How does a small protein grip a surface crowded with positive charge? This site offered a binder many lysines and arginines, whose long, mobile side chains can pair with acids but are also content in water. Among them lay a few nonpolar groups, which can be buried only by something of the right shape. The target was large ribosomal subunit protein uL1 from the tick Haemaphysalis longicornis. Every structure and outcome here was computed, and none was measured at the bench.

The target sequence was: MNPHVTTEKLHNCIDQVLQQAAKRRRKFLETVQLIIALKRRRHRSRSGPSITVQLKHVPKPHFRVCVLGDKDHFREARANRLGCKDKADILELNKSTAKVSKLLRKFDAFLISPSLVDGLPNDLMTALKGRSKEPVVLTPEESMSAHIRKLKINVKLEANTAAPRVVTVGHVKMTREELTENITLVVDSLVSLLKNHWLDVRRIIIKSCMGPPQRLY

The starting binder, a 69-residue miniprotein, was: MTDYELFSEAFDRFRPRYYEDHPYDEDEDGEEYYSEEEMADGFFDFVFRNSKDRRLRRYARRQYRLFRQ

This is the structural model for those sequences.
Amino acid sequence: MNPHVTTEKLHNCIDQVLQQAAKRRRKFLETVQLIIALKRRRHRSRSGPSITVQLKHVPKPHFRVCVLGDKDHFREARANRLGCKDKADILELNKSTAKVSKLLRKFDAFLISPSLVDGLPNDLMTALKGRSKEPVVLTPEESMSAHIRKLKINVKLEANTAAPRVVTVGHVKMTREELTENITLVVDSLVSLLKNHWLDVRRIIIKSCMGPPQRLY
Amino acid sequence: MTDYELFSEAFDRFRPRYYEDHPYDEDEDGEEYYSEEEMADGFFDFVFRNSKDRRLRRYARRQYRLFRQ
């Protein structure tokens, strides 16, 4: 914890976010977002370092997974009421950019059978990568449910974008302590990734989806 | 009245169309819940197409940019 972001300040910001959300209940369970604005750098157009961080608490209350599956994985996905698409479905939906866009909006993450990886249309893979939803390959070493648990807590952090970074760190039914743990992990991990650490950080904001912002930094 | 209060009052009065625009989904137990994505997308679309209030539209545009990231 640095002198600019004390535990006390973080707790106060979180308390305000949760209090404001409780004051105006929405028809949906609001996520809590961490927004990090970085200072501009000369090489902002180049790829910078990135890491994947495993959060301590699942941030999204309703995580929607679609399995791009062979016969066996497709059947398993249906039995568990997950989204699923087989090879024929993939080829058919890829004929329409509107259907691809709908797929990307409906699901948070994708799993894919190993046998389908080579046959995935390049246009679809490009669209998935553009939304940071590149499918994770199902392996025999781990169950489908184990893959899903990892997807729920993994967050990719990148050092070299000009736009503010928005990270979902939880929801309004989480405790202050749970949100503190997720936020601290994300902030510390991102700052350590930056060349000049806190000097590269312009602003940090915490807010619920529809709530007012709380400035942490 | 703050921009946030204006925005929140508009959202509280927002009613998505039932049946065709219903913003709910089902969880792993088959229970219906309102989807954040569908509710928020519906509201932003409603504001941008229908509101004549420049304060509301300006604030909503800022929130929409954060939401769609």
């Amino acid at each position: 914890m640095n002198p600019h972001v004390t535990t006390e300040k973080l707790h106060n910001c979180i308390d305000q976010v949760l209090q404001q959300a409780a004051k105006r209940r929405r028809k949906f369970l609001e996520t809590v977002q961490l927004i990090i604005a970085l200072k501009r750098r000369r090489h902002r157009s180049r790829s910078g370092p990135s890491i994947t961080v495993q959060l301590k608490h699942v941030p999204k209350p309703h995580f929607r997974v679609c399995v791009l599956g062979d016969k066996d994985h497709f059947r398993e996905a249906r039995a568990n009421r997950l989204g699923c698409k087989d090879k024929a479905d993939i080829l058919e939906l890829n004929k329409s950019t509107a259907k691809v866009s709908k797929l990307l909006r409906k699901f948070d993450a994708f799993l894919i059978s190993p046998s389908l990886v080579d046959g995935l249309p390049n246009d679809l893979m490009t669209a998935l990568k553009g939304r940071s939803k590149e499918p994770v390959v199902l392996t025999p070493e781990e169950s489908m449910s184990a893959h899903i648990r990892k997807l729920k807590i993994n967050v990719k952090l990148e050092a070299n974008t000009a736009a503010p970074r928005v990270v979902t760190v939880g929801h309004v039914k989480m405790t202050r302590e749970e949100l503190t743990e997720n936020i601290t992990l994300v902030v510390d991990s991102l700052v350590s990734l930056l060349k000049n650490h806190w000097l590269d950080v312009r602003r940090i904001i915490i807010k619920s989806c529809m709530g007012p912002p709380q400035r942490l930094y | 009245m703050t921009d946030y209060e204006l925005f929140s009052e508009a959202f509280d009065r927002f009613r998505p169309r039932y049946y065709e625009d219903h913003p709910y989904d089902e969880d792993e137990d088959g229970e219906e819940y309102y989807s954040e994505e569908e509710m928020a997308d519906g509201f932003f679309d409603f504001v941008f197409r229908n509101s004549k209030d420049r304060r509301l539209r300006r604030y909503a545009r800022r929130q929409y940019r954060l939401f769609r990231q």

The binder's first helix lay against target R24, R26, F28 and M210 through P212. A loop and the second helix covered target K27, F28 and T31, while the third helix reached target I35 and K207. Each variant was built on the best design so far, the incumbent, and compared with it.

We began with S35->D and D41->E. Binder S35 only grazed target F28 and R64, and D41 had no steady partner. Predicted binding deteriorated sharply, and the variant had no reliable placement on the target. The original contacts offered no explanation for so large a drop.

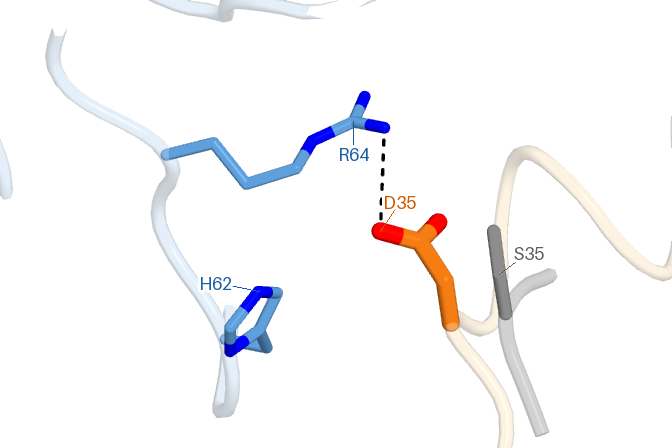
S35->D is shown near target H62 and R64, with the old side chain gray, the new one orange and target residues blue. Only one of the repeated predictions is pictured each time, with dashes for its possible hydrogen bonds; the text goes by what most predictions agree on, which may be fewer bonds.

Next came D29->Y, E38->D and R68->A. Binder D29 brushed target R81, E38 made no lasting contact, and R68 sat near the like charge of target R131. Relative to the incumbent, the predicted interaction was neither stronger nor weaker, so nothing was kept. Binder Y29 still only brushed R81, while D38 and A68 had no steady partners. Elsewhere, binder D41 gained a salt bridge to target R105 and binder E28 lost one to target K152, changes that may have offset each other.

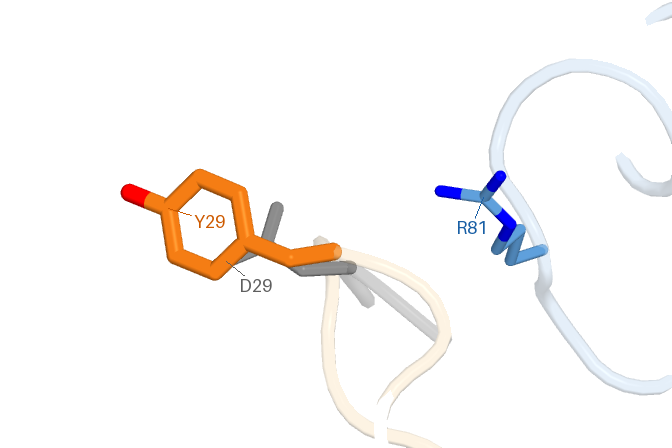
D29->Y is shown beside target R81.

Then we had R15->M, E36->A and L66->M. Binder R15 lay near the like-charged target K27, and L66 rested on target I35. Binder E36 packed against target F28, T31 and C209 and hydrogen-bonded to T31. Honestly, this mutant looked like a step backward in the prediction, with no trustworthy pose. Alanine cannot fill the space glutamate did, a plausible cause, though the mutations were not separated.

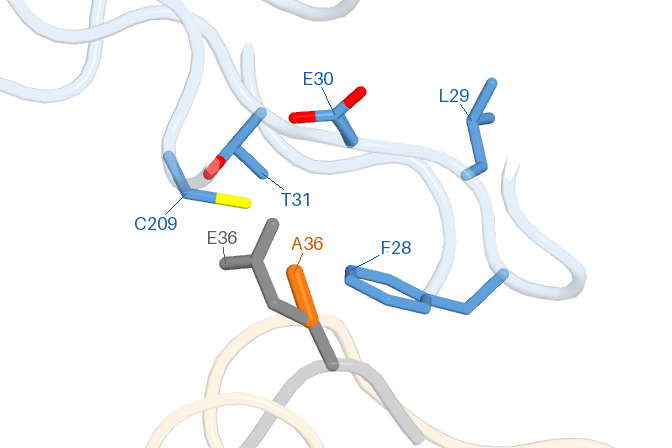
E36->A is shown with target F28, L29, E30, T31 and C209.

Another variant paired Y4->W with S35->D. Binder Y4 hydrogen-bonded to target R26 and lay on target G211 and P212, while S35 hardly touched anything. Against the target, it was predicted to perform worse than the incumbent, and its position was uncertain. Aspartate 35 had now appeared in two setbacks, which made it a suspect.

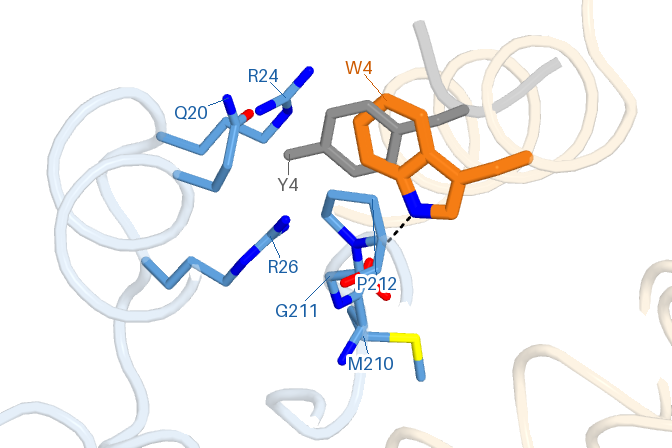
Y4->W is shown among target R24, R26, M210, G211 and P212.

F7->I, R68->L and Q69->K came together. Binder F7 packed on target M210, R68 neighbored target R131, and Q69 leaned on target V166. If I had to sum up the prediction in a word, it'd be worse. No dependable pose emerged. Aromatic rings sit well against methionine, and isoleucine may have been a poor substitute, though the new lysine could also have been unwelcome on this basic surface.

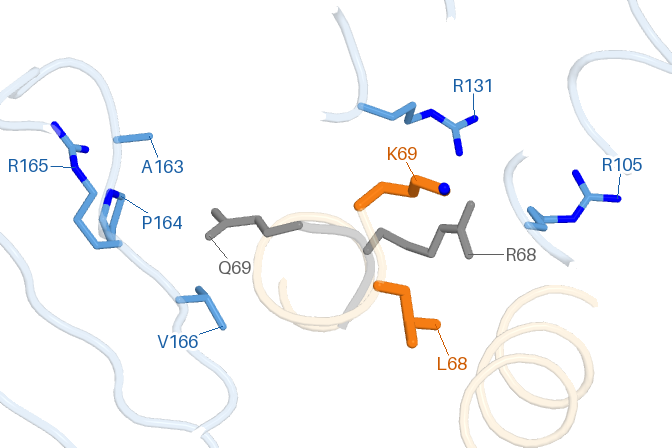
Q69->K and R68->L are shown near target R105, R131, P164, R165 and V166.

We moved on to E37->L, L66->M and F67->R. Binder E37 formed a salt bridge with target R64 but also sat near the acidic target D108. Binder L66 and F67 packed on target I35 and C209, respectively. Under these mutations, predicted affinity went down steeply, leaving no credible pose. Removing an acid and turning a packing ring into a cation may both have hurt against a positive target.

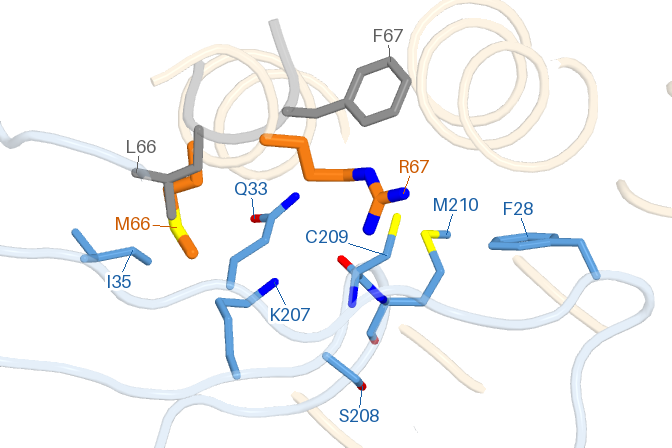
L66->M and F67->R, laid onto the earlier pose, are shown with target I35, K207 and C209.

Next were Y4->F, Y34->E and M39->R. Binder Y4 had its hydrogen bond to target R26, and both Y34 and M39 packed against target K27 and F28. Modelled binding deteriorated badly, and the binder could not be placed with confidence. I suspect that replacing the cover over F28 with charged groups was costly, although position 4 also lost its hydroxyl.

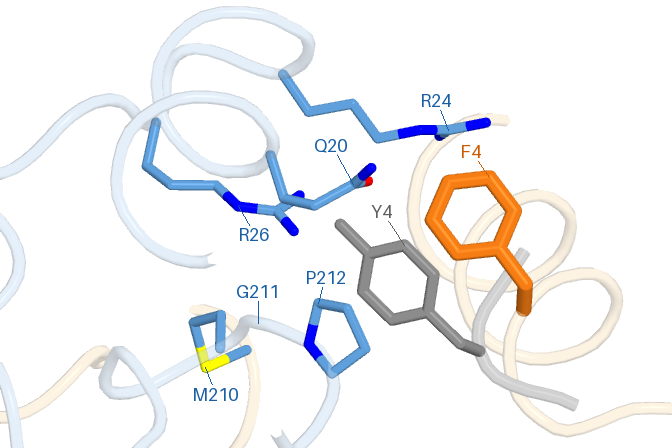
Y4->F, laid onto the earlier pose, is shown with target R24, R26, G211 and P212.

Then came F7->I, E37->Q and M39->E. The original binder residues touched target M210, R64 and the K27–F28 pair, respectively. Relative to the incumbent, the predicted interaction became much weaker, with no settled pose. Charges of both signs at position 39 had now accompanied large losses, suggesting a need for a nonpolar group there, though neither was tested alone.

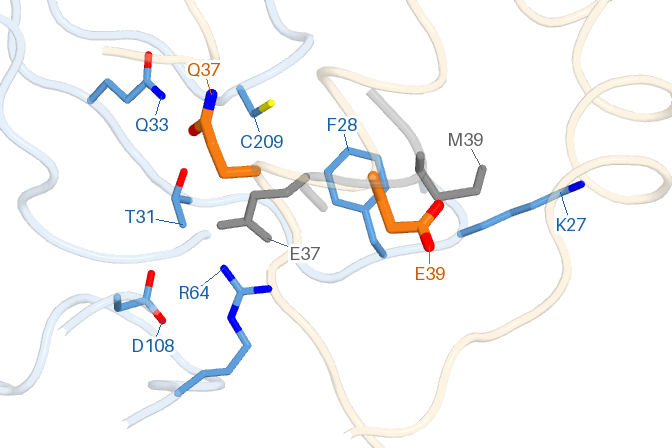
M39->E and E37->Q, laid onto the earlier pose, are shown near target K27, F28, R64 and D108.

The following variant combined Y4->W, S8->Q and M39->V. Binder Y4 and S8 both hydrogen-bonded to target R26, with Y4 lying on target G211 and P212 and S8 on target R24. Binder M39 covered target K27 and F28. Honestly, this mutant looked like a major improvement in the prediction, and it became the incumbent. Binder W4 spread across target R24, G211 and P212 and hydrogen-bonded to the backbone of target M210. Binder Q8 kept serine's contacts, and V39 packed on F28 alone. The broad indole, with its NH donor, probably suited this spot, but credit belonged to the set, especially since W4 had fared worse alongside D35. Notably, the gain came despite binder D12 and E28 losing their salt bridges.

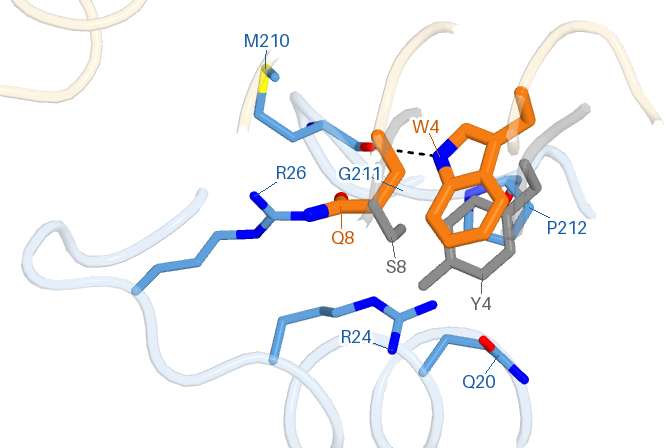
Y4->W and S8->Q are shown with target R24, R26, M210, G211 and P212.

On that background came Q8->E, E38->K and L66->F. Binder Q8 touched target R24 and R26, E38 now had a salt bridge to target R64, and L66 packed on target I35 and V166. Against the target, this variant was predicted to perform far worse than the incumbent, and its pose was unreliable. Reversing the charge beside R64 was one likely cause, and crowding by phenylalanine another.

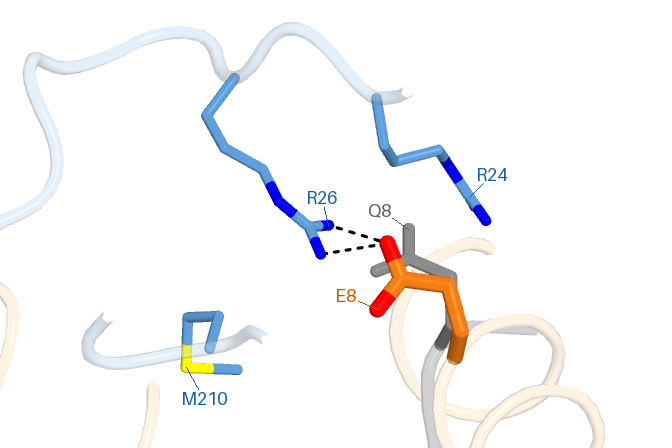
Q8->E is shown with target R24, R26 and M210.

F11->Y and E36->L followed. Binder F11 packed on target F28 and M210, while E36 lay against target F28, E30, T31 and C209, hydrogen-bonding to T31. In a word, the prediction was neutral, and the incumbent stayed. Binder Y11 kept the same partners, and L36 still packed on F28, T31 and C209 without the hydrogen bonds. Set beside the alanine variant, this suggested that filling the space at position 36 mattered more than charge.

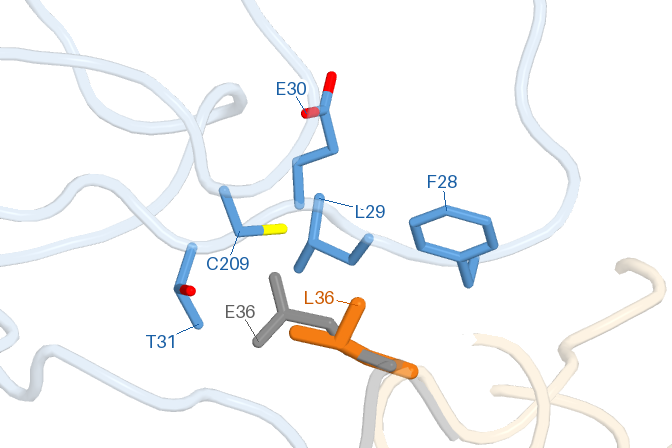
E36->L is shown with target F28, L29, E30, T31 and C209.

Next came D27->F, Q63->P and R68->M. Binder D27 hydrogen-bonded to target H62 and Q63 to target K207, while R68 lay against target R131. Under these mutations, computed affinity fell a long way, and no convincing pose remained. Proline may have disrupted the third helix, and neither it nor phenylalanine could replace the side-chain hydrogen bonds.

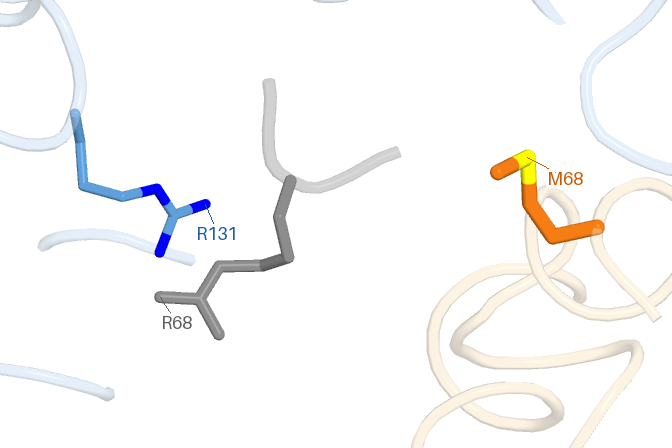
R68->M, laid onto the earlier pose, is shown beside target R131.

Then we had E32->G and E37->N. Binder E32 had no steady partner. Binder E37 now packed on target R105 and formed salt bridges with target R131 and K133, but remained near target D108. Predicted binding improved, and this variant became the incumbent. Binder G32 made no steady contact either, while N37 hydrogen-bonded to the backbone of R105, and binder E31 settled on target H62. Asparagine may have supplied the right reach without repelling D108. Neutrality alone seemed insufficient, since leucine and glutamine had appeared in large losses, and a more flexible loop could also have helped.

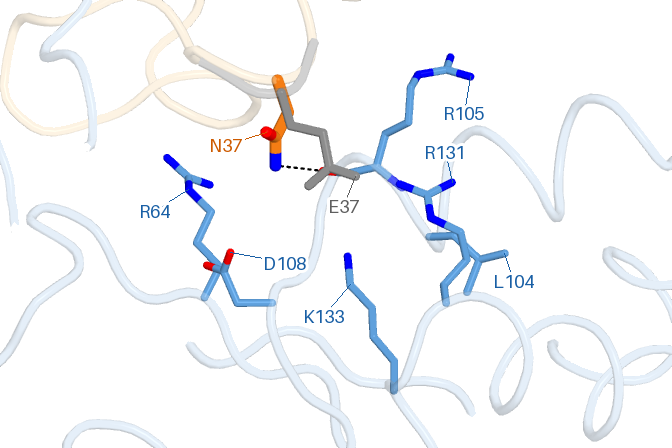
E37->N is shown among target R64, R105, D108, R131 and K133.

D29->Y and D41->E came next. The backbone of binder D29 now hydrogen-bonded to target R64, and D41 packed against target R105 in a salt bridge. Relative to the incumbent, the modelled interaction was far weaker, with no secure pose. Tyrosine 29 had been tolerated in an earlier setting, so suspicion leaned toward the longer acid at position 41.

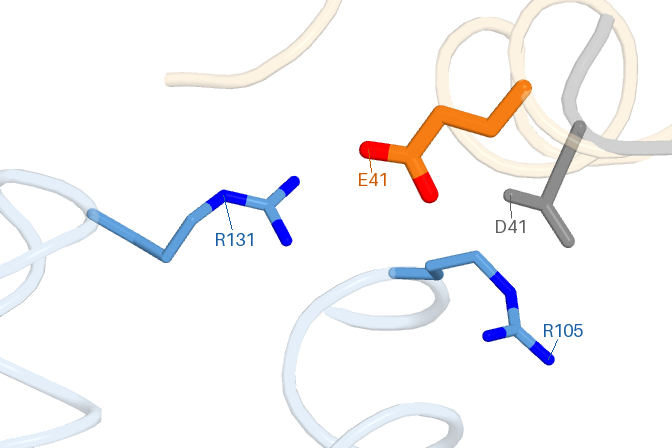
D41->E, laid onto the earlier pose, is shown with target R105 and R131.

S35->D and D41->E then returned on this background, where binder S35 skimmed target F28 and D41 paired with target R105. Honestly, the mutant looked like a big step backward in the prediction. Yet binder D35 formed salt bridges with target K60 and R64, and E41 with target R105 and R131. Meanwhile, binder E31 left target H62, Y34 lost its backbone hydrogen bond to target K27, and F43 left target M210. The new ion pairs may have come at the expense of a close fit elsewhere.

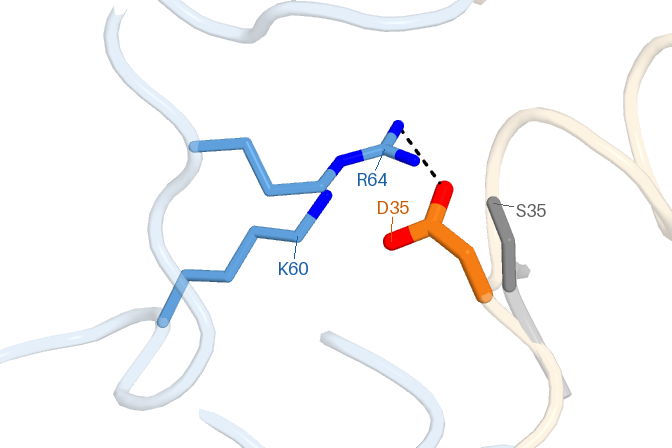
S35->D is shown with target K60 and R64.

Another variant joined D29->Y, D41->E and R68->A. Binder D29 and R68 made backbone hydrogen bonds to target R64 and R131, respectively, and D41 paired with target R105. Against the target, it was predicted to perform far below the incumbent. The pose shifted, with binder Y29 only grazing the region around R64, A68 keeping its backbone bond, and E41 bridging R105 and R131. Every variant carrying E41 had fared much worse, hinting that its extra length was a poor fit, though it never appeared alone.

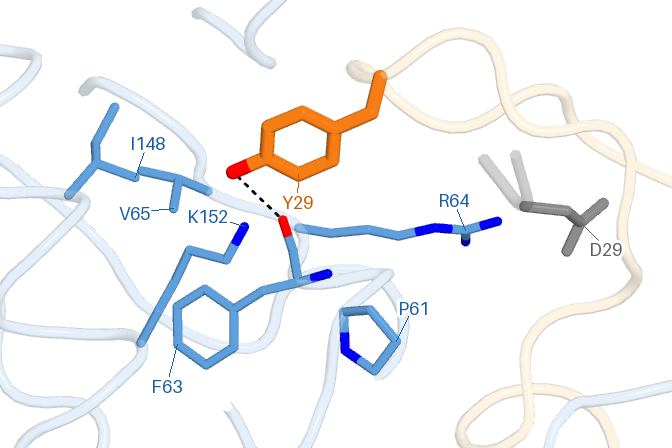
D29->Y is shown near target F63, R64 and V65, with the old binder laid onto the new pose.

We then came to Q63->N and R68->G. Binder Q63 hydrogen-bonded to target K207, and the backbone of R68 to target R131. My one-word summary of the prediction would be worse. Binder N63 had no steady partner, the backbone of G68 bonded to target K133 instead, and binder Q69 lost its hydrogen bonds to target P164 and V166. Asparagine was probably too short to reach K207, and glycine may have loosened the end of the helix.

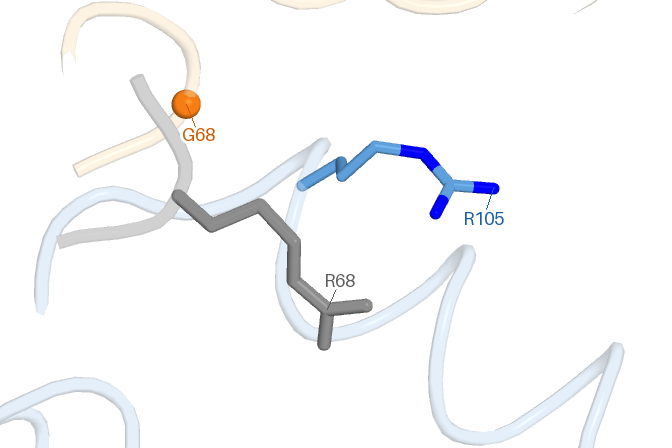
R68->G is shown near target R105, with the old binder laid onto the new pose.

F7->Y, Q8->V and G32->D were tried together. Binder F7 packed on target M210, Q8 hydrogen-bonded to target R26, and G32 had no steady contact. Under these mutations, predicted affinity dropped heavily. The pose shifted: binder Y7 stayed on M210, V8 moved onto target G211 and P212, and D32 packed on target F28 and L29 while pairing with target K173. Binder W4 lost its hold on G211 and its hydrogen bond to M210, so displacement of the first helix probably outweighed the new salt bridge.

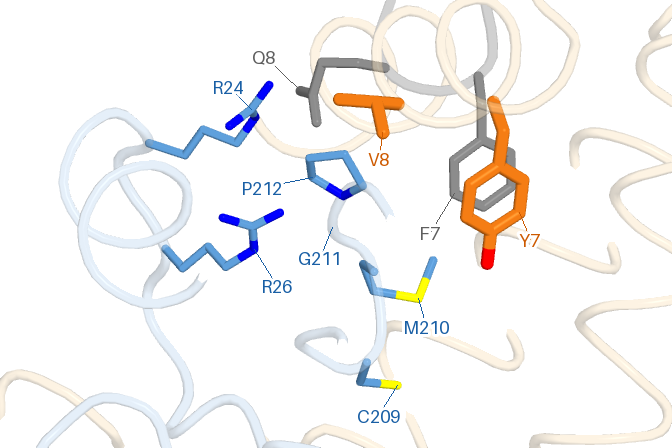
Q8->V and F7->Y are shown with target R24, R26, M210, G211 and P212.

The best design overall therefore carried Y4->W, S8->Q, E32->G, E37->N and M39->V. It was predicted to bind far better than the starting design, with a confidently modelled interface.

Its sequence was: MTDWELFQEAFDRFRPRYYEDHPYDEDEDGEGYYSENEVADGFFDFVFRNSKDRRLRRYARRQYRLFRQ

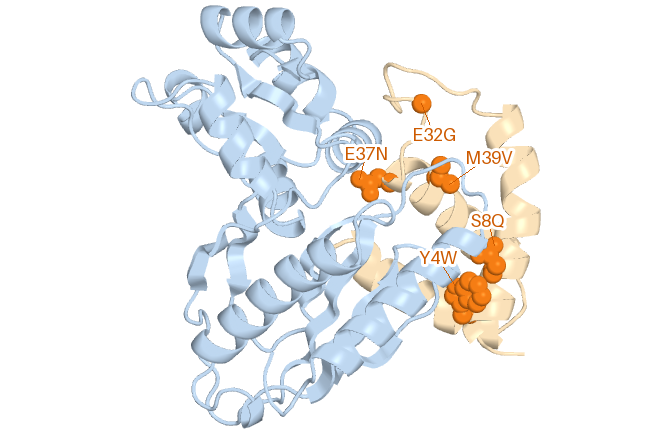
The whole final complex is shown with the target pale blue, the binder pale orange and the side chains that differ from the start as orange spheres.

So what did this target want? Bearing in mind that mutations always came in groups, the predictions favored nonpolar cover over target F28 and M210, supplied by aromatic rings at binder positions 7, 11 and 43 and valine at 39. They favored tryptophan at binder position 4 against target G211 and P212, leucine at 66 against target I35 and V166, and enough bulk at 36, whether glutamate or leucine. Around that core, they favored polar groups of suitable reach: binder Q8 to target R26, N37 to the backbone of target R105, D41 to its side chain, and Q63 to target K207, with glycine in the loop at 32.

The predictions argued against charge at binder position 39, new cations at 38 or 67, aspartate at 35, glutamate at 41, and proline or glycine in the third helix. Above all, on this very positive surface, they favored preserving close packing and backbone hydrogen bonds over collecting more salt bridges.